The starting design is a 78-residue helical minibinder that lays its first and third helices against a largely helical patch of its target, an NR LBD domain-containing protein from Caenorhabditis.

Target: MSIYDRVPLDIAALDRLFDIRDKAIDVKNALLGYNSDDASKMNTRQEGLKAVETVMKMVDYVYSYRLCYVGFETDIVKIQTCLSDAEYYLSFLPR

Starting design: SDEERFYRAKQSARVELVWLFHEIRRASGGRMSEDAIEREVLRVLREKLREVLSAEDTEEIVSQLRREYREHRRRKRQ

Backbone model:
């Protein structure tokens, strides 16, 4: 594969990726700030934290490429879905 | 080569520019204007680029990326 076959991630794609990361950090902080005597709620909190960790690892993986690759759009969809799962878990944890 | 070094530096700088913008905006908690965030991002980016490039090449990359990202942010607001 020659250097002319490489297409860098454009600024718009990078901005989308880091917007997702920003939201994941907000969800993480909200989950970390939650505490309850209810074991079911703390289990939900833990599931949300696992989803956020997965988002962060996937973002780091996509970021490590720095270049466009075939699976980019599919990976963004997977990351967004995982973030939505984390947001869903958080939605069950009232303040 | 010098050409390859410049290309890699520019690609890395593009990623770094956007990443730093998001990091500094988040760390500021919304207290910094976009212009202030941009100035700080570009300051950091210049420092990193000067480690591997001349002052001339550094400013060329910074100028190009500043324009690209400003244009993107402008379109996003519309």
């Amino acid at each position: 594969m020659s250097i002319y076959d490489r297409v860098p991630l454009d600024i718009a794609a990078l901005d989308r990726l880091f917007d997702i990361r920003d939201k994941a950090i907000d969800v993480k902080n909200a989950l970390l700030g939650y505490n309850s005597d209810d074991a079911s709620k703390m289990n939900t909190r833990q599931e949300g934290l696992k989803a956020v960790e997965t988002v962060m690892k996937m973002v780091d993986y996509v970021y490590s490429y720095r270049l466009c690759y075939v699976g980019f759009e599919t990976d963004i969809v997977k990351i967004q879905t995982c973030l939505s799962d984390a947001e869903y878990y958080l939605s069950f944890l009232p303040r | 080569s010098d050409e390859e070094r410049f290309y890699r530096a520019k690609q890395s700088a593009r990623v770094e520019l956007v990443w730093l913008f998001h990091e500094i905006r988040r760390a500021s908690g919304g207290r910094m204007s976009e212009d202030a965030i941009e100035r700080e991002v570009l300051r950091v980016l210049r420092e990193k680029l000067r480690e591997v490039l001349s002052a001339e090449d550094t400013e060329e990359i910074v100028s190009q990326l500043r324009r690209e990202y400003r244009e993107h942010r402008r379109r996003k607001r519309q």

The binder's V15, V18 and W19 cover a hydrophobic strip formed by the target's I11, L14, F18 and Y63. Alongside it, the binder's H22, R25, R26, H72 and K76 face the target's acidic D15, D19 and D22. All structures and effects on binding here come from a computer model, not from experiments. Each step modifies the parent sequence, meaning the best design so far.

The first step makes two substitutions in helix 1: Y to F at position 7, which grazes the target's R6 and P8, and W to F at position 19, which rests on the target's F18. The variant outperforms the start in silico and becomes the parent sequence. The binder's F7 has no steady contact, while its F19 reaches the target's Y63 as well as F18. The smaller ring may fit this aromatic patch better, though neither substitution is tested alone.

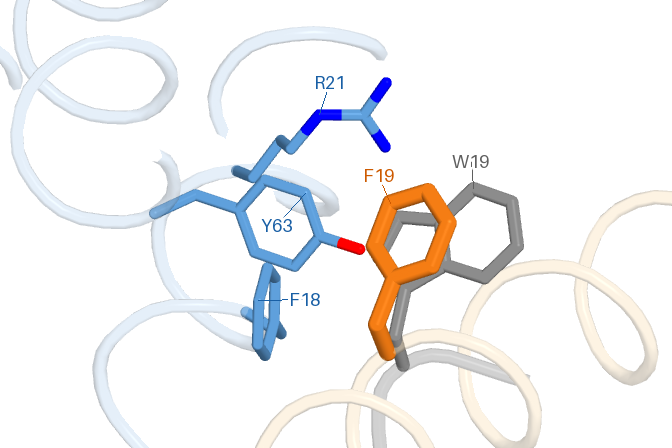
W to F at position 19 near the target's F18, R21 and Y63, with the old side chain gray, the new one orange and target residues blue. These views use one predicted model apiece and draw its polar contacts as dashes; the description keeps to bonds found in a majority of the models.

Next come Q to E at position 11, which skims the target's L9 and R66 to C68, and R to L at position 26, which pairs with the target's D22 and lies against I25, close to the like-charged R21. This underperforms in silico. The glutamate only brushes the target's L9 and the leucine hardly reaches D22 or I25, so the lost salt bridge is a plausible cost.

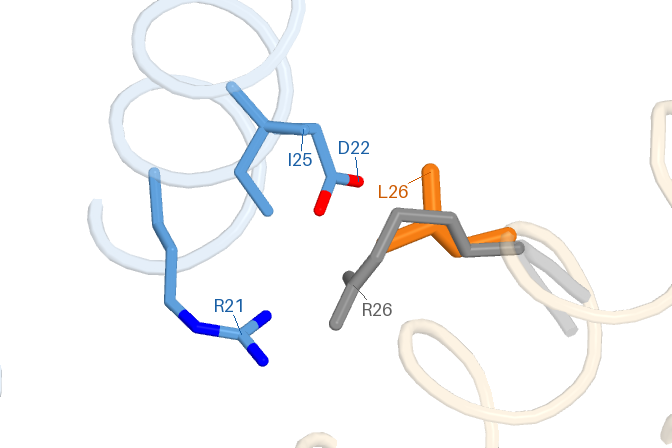
R to L at position 26, with the target's R21, D22 and I25.

The third step combines Q to L at peripheral position 11, V to N at position 15 and F to E at position 19. The valine sits on the target's L14, Y63 and R66, the phenylalanine on F18 and Y63. In silico the result underperforms badly, and the model finds no reliable placement. Polar groups probably suit this hydrophobic strip poorly.

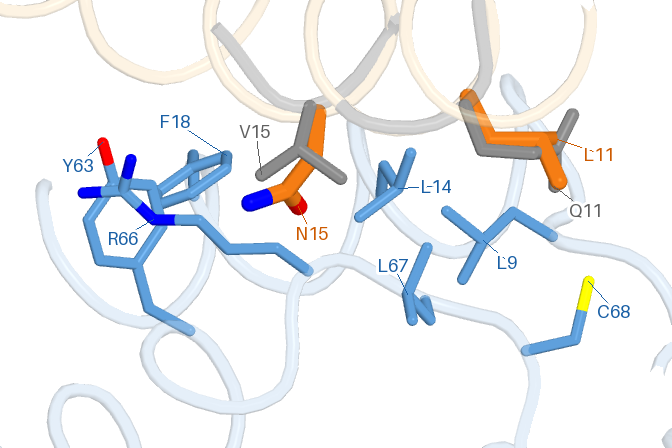
Q to L at position 11 and V to N at position 15, overlaid on the earlier pose beside the target's L9, L14, F18, Y63 and R66 to C68.

E to Q at position 23, which forms a salt bridge with the target's R21, is paired with E to L at position 68, which grazes the target's I11. The pair underperforms the parent sequence in silico. Glutamine holds no steady contact, leucine adds none, and the binder's Y69 comes off the target's D15. Losing the charge pair may contribute.

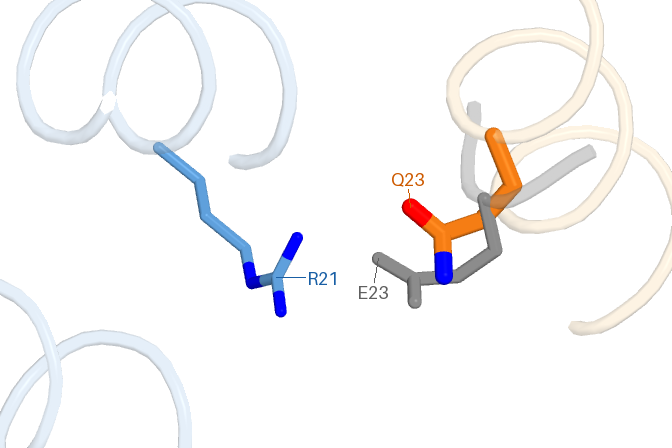
E to Q at position 23, with the target's R21.

Step five takes V to L at position 18, nestled among the target's I11, L14, D15 and F18, and R to I at position 26, the partner of the target's D22. It underperforms by a wide margin in silico, with no convincing pose. Leucine may be the wrong shape for this site, but the arginine's charge is gone too.

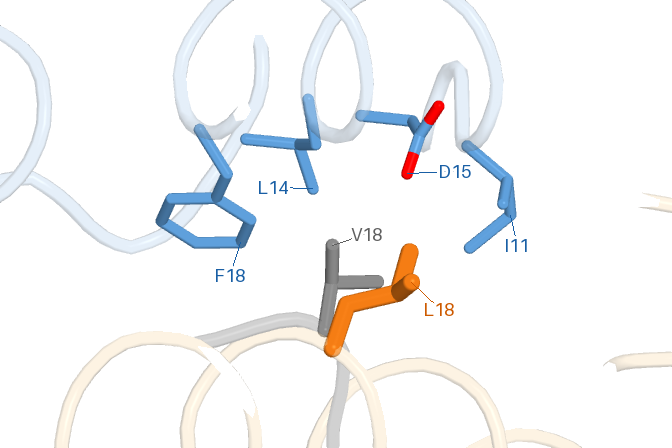
V to L at position 18 among the target's I11, L14, D15 and F18.

The same central valine changes again, V to I at position 18, along with F to L at position 19 (on the target's F18 and Y63) and E to Q at position 23 (paired with the target's R21). In silico this roughly matches the parent sequence, which stays. Isoleucine, beta-branched like valine, keeps the same neighbors, while leucine retains only the target's F18. The bridge to the target's R21 disappears, as does the binder Y69's hold on D15, so neither seems essential.

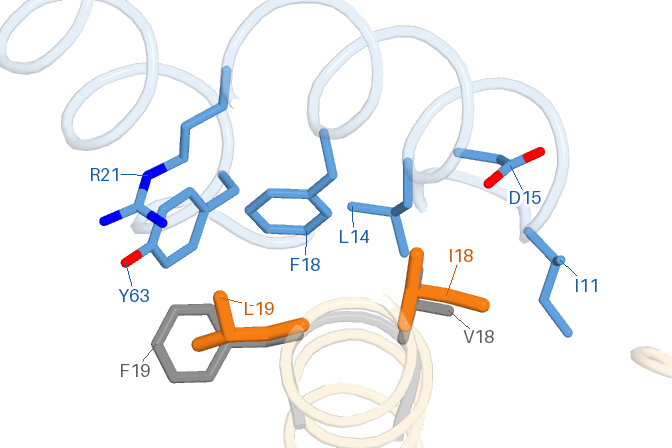
V to I at position 18 and F to L at position 19, with the target's I11, L14, D15, F18, R21 and Y63.

Step seven is F to N at position 7, which has no steady partner, plus H to R at position 22, which hydrogen-bonds to the target's D15 and D22 and touches F18 and D19. The variant underperforms heavily in silico. Asparagine finds no partner, while arginine forms salt bridges with the target's D15, D19 and D22. However, the binder's V18, E23 and R25 lose contact with the target's D15, R21 and D19, respectively. The longer side chain may disturb its neighbors.

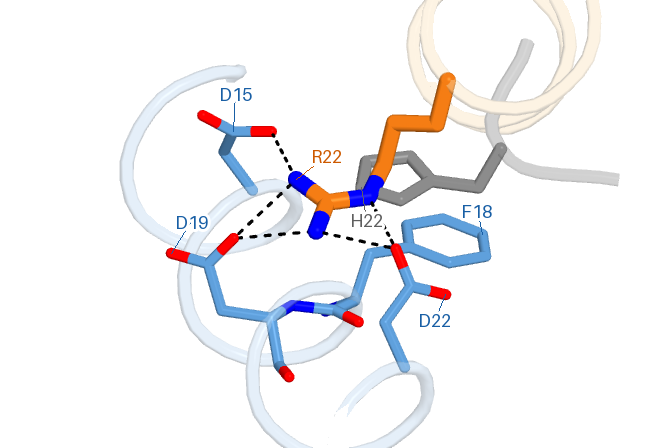
H to R at position 22, with the target's D15, F18, D19 and D22.

The following step touches every helix: L to M at position 20, V to I at position 44 and V to I at position 62, none in steady contact with the target. It outperforms the parent sequence in silico and replaces it. The new residues also stay off the target, and the binder's Y69 lets go of the target's D15. Contacts do not explain the gain; better internal packing is one possibility.

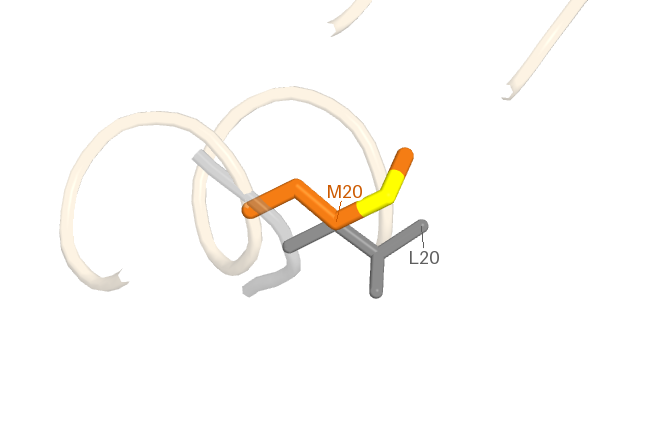
L to M at position 20, with no target residue close enough to draw.

Step nine brings R to L at position 14, which lies along the target's D10, I11 and L14, with E to A at position 23 and R to A at position 26. The glutamate pairs with the target's R21, and the arginine at 26 now with both D22 and D26. This underperforms severely in silico. Leucine trades the target's D10 for L9, both alanines lose touch, and the binder's V18 slips off the target's I11. Removing positive charges beside an acidic surface is a likely cause.

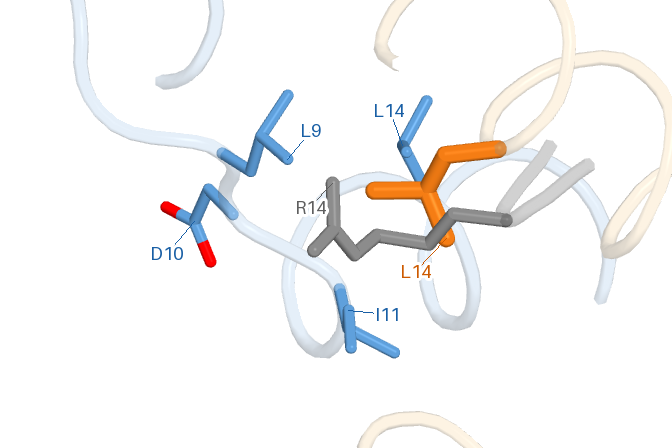
R to L at position 14, with the target's L9, D10, I11 and L14.

Then come F to A at position 21 in helix 1 and K to Q at position 48 in helix 2, neither steadily touching the target. Outperforming in silico, this variant becomes the parent sequence. Neither new residue engages the target, and salt bridges from the binder's R25 to the target's D22 and from K76 to D19 drop out, so the contacts leave the gain unexplained.

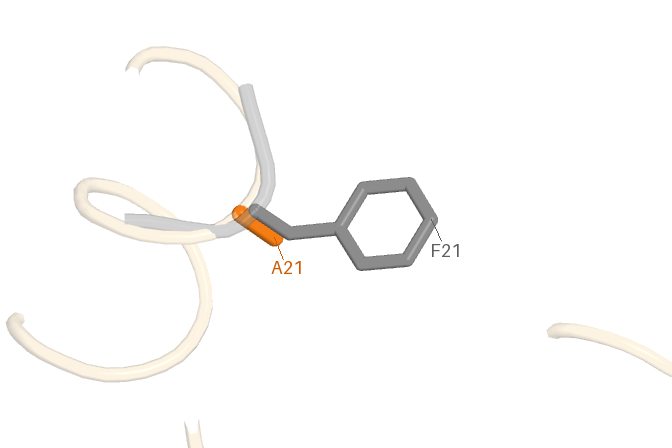
F to A at position 21, with no target residue near enough to show.

Step eleven pairs R to K at position 14, against the target's D10, I11 and L14, with R to A at position 77, which has no steady contact. The design underperforms in silico. Lysine keeps the same neighbors and alanine has none, so there is no clear structural cause, though charge alone may not be enough at 14.

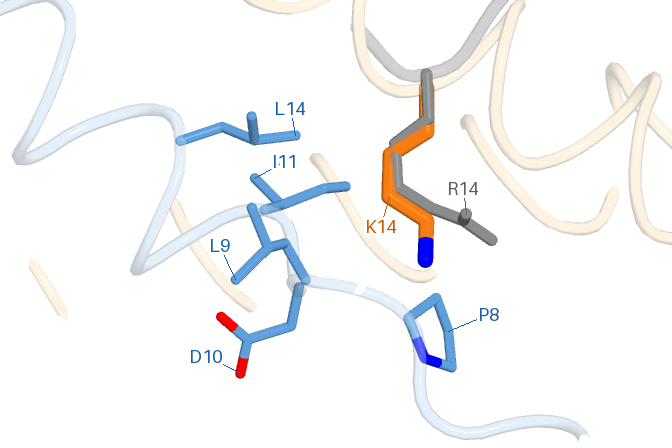
R to K at position 14 beside the target's P8, L9, D10, I11 and L14.

The next substitutions are F to W at position 7, now resting on the target's P8, R to E at position 26, paired with the target's D22, and K to R at position 76, paired with D15. In silico they underperform drastically, leaving the pose uncertain. A glutamate facing the target's D22 and D26 should be repelled, making it the leading suspect.

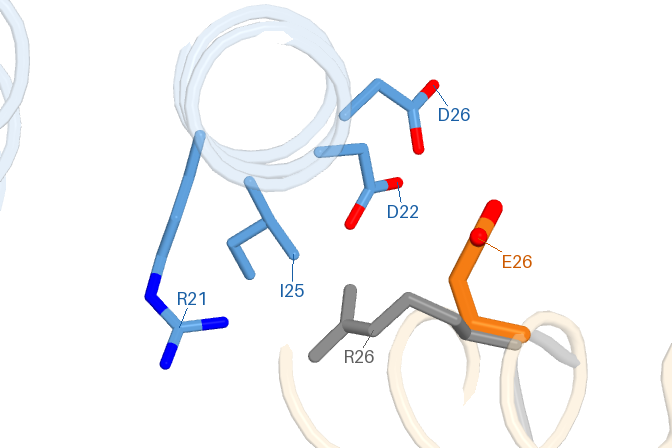
R to E at position 26, overlaid on the earlier pose with the target's R21, D22, I25 and D26.

Step thirteen uses Q to L at position 11, H to Y at position 22 and K to N at position 76. Glutamine now hydrogen-bonds to the target's L9 backbone, histidine to D15 and D22, and lysine pairs with D15. The variant greatly underperforms in silico and cannot be docked with confidence. Tyrosine may crowd the aspartates, while the other replacements give up polar anchors.

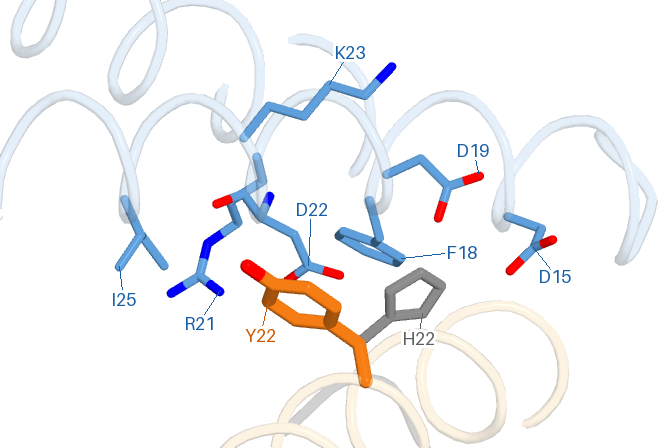
H to Y at position 22, overlaid on the earlier pose near the target's D15, F18, D19 and D22.

F to W at position 7, on the target's P8, is then combined with E to P at position 68, at the edge of the target's I11. The parent sequence outperforms this variant in silico. Tryptophan shifts to the target's L67, proline settles on I11, and the binder's Q11 loses its backbone hydrogen bond, although its K76 regains the target's D19. Proline could also strain helix 3.

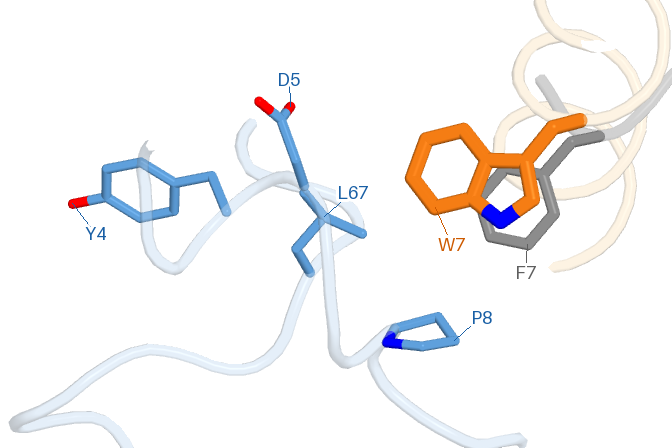
F to W at position 7, with the target's Y4, D5, P8 and L67.

Step fifteen changes H to F at position 72, which sits on the target's I11 and A12 and hydrogen-bonds to D15, and K to R at position 76, also bound to D15. It underperforms sharply in silico. Arginine keeps the salt bridge and phenylalanine keeps the packing, but the hydrogen bond vanishes. Covering a carboxylate with a nonpolar ring is probably costly.

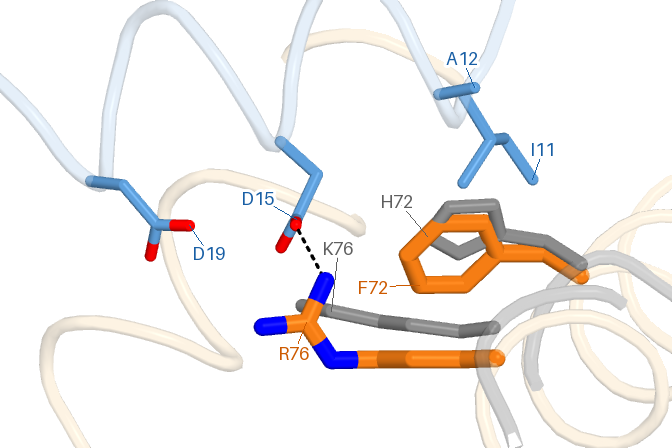
H to F at position 72 and K to R at position 76, with the target's I11, A12, D15 and D19.

H to M at position 22 and K to L at position 76 both replace partners of the target's D15, the histidine also bonding to D22. Here the variant far underperforms in silico, and no dependable pose emerges. Neither hydrophobic side chain can satisfy those carboxylates, which likely accounts for it.

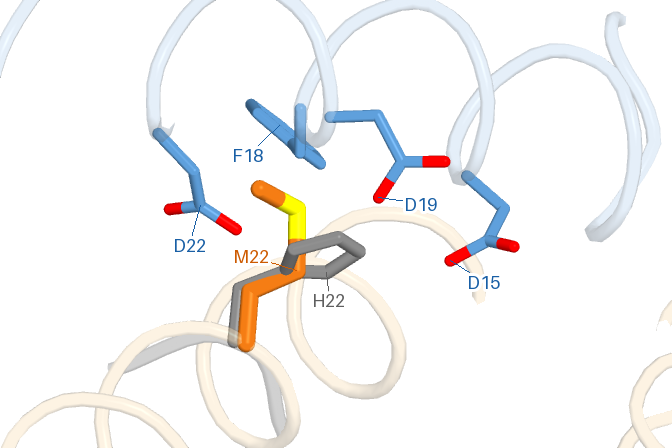
H to M at position 22, overlaid on the earlier pose with the target's D15, F18, D19 and D22.

Step seventeen is F to Q at position 7, on the target's P8, with E to S at position 68, just touching the target's I11. In silico it underperforms by a large margin. Glutamine loses the target's P8, serine still only grazes I11, and the binder's K76 picks up D19. Lost ring packing may matter, but these small shifts hardly explain so large a drop.

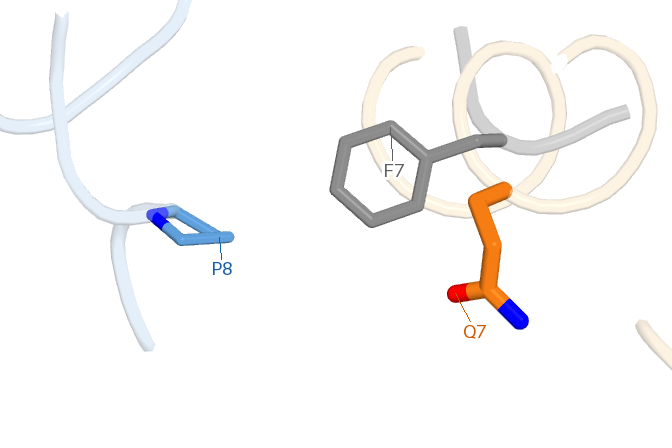
F to Q at position 7, with the target's P8.

The best design therefore comes from step ten and carries the substitutions of steps one, eight and ten. It far outperforms the start in silico, with a confidently predicted interface.

Final design: SDEERFFRAKQSARVELVFMAHEIRRASGGRMSEDAIEREVLRILREQLREVLSAEDTEEIISQLRREYREHRRRKRQ

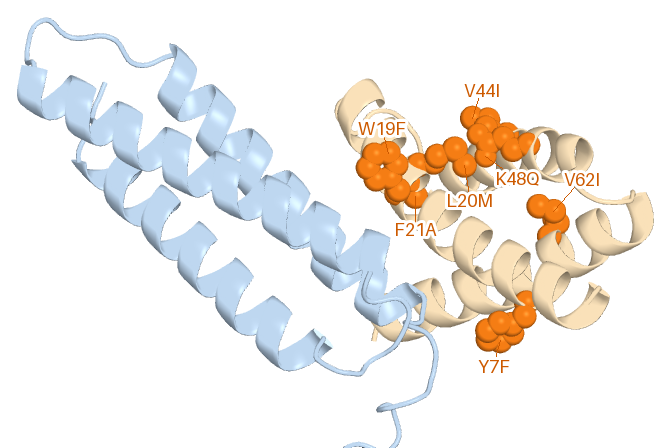
The final complex, with the target pale blue, the binder pale orange and side chains that differ from the start as orange spheres.

For this target, the predictions favor a hydrophobic center bordered by hydrogen-bond donors and positive charge. The binder's V15, V18 and F19 cover the target's I11, L14, F18 and Y63, with isoleucine at 18 and leucine at 19 tolerated in combination. Its F7 caps the target's P8, Q11 bonds to the L9 backbone, and R14 and Y69 flank I11. On the acidic side, the model prefers the binder's H22 and H72 bonded to the target's D15, with K76 paired to D15 and R26 to D22. The binder's E23 appears more negotiable, and positions away from the interface are worth exploring.

Since the substitutions all came in groups, individual assignments remain inferences. Still, the predictions argue against polar residues on the hydrophobic strip, replacing either interface histidine, and removing or reversing the positive charges that face the target's aspartates.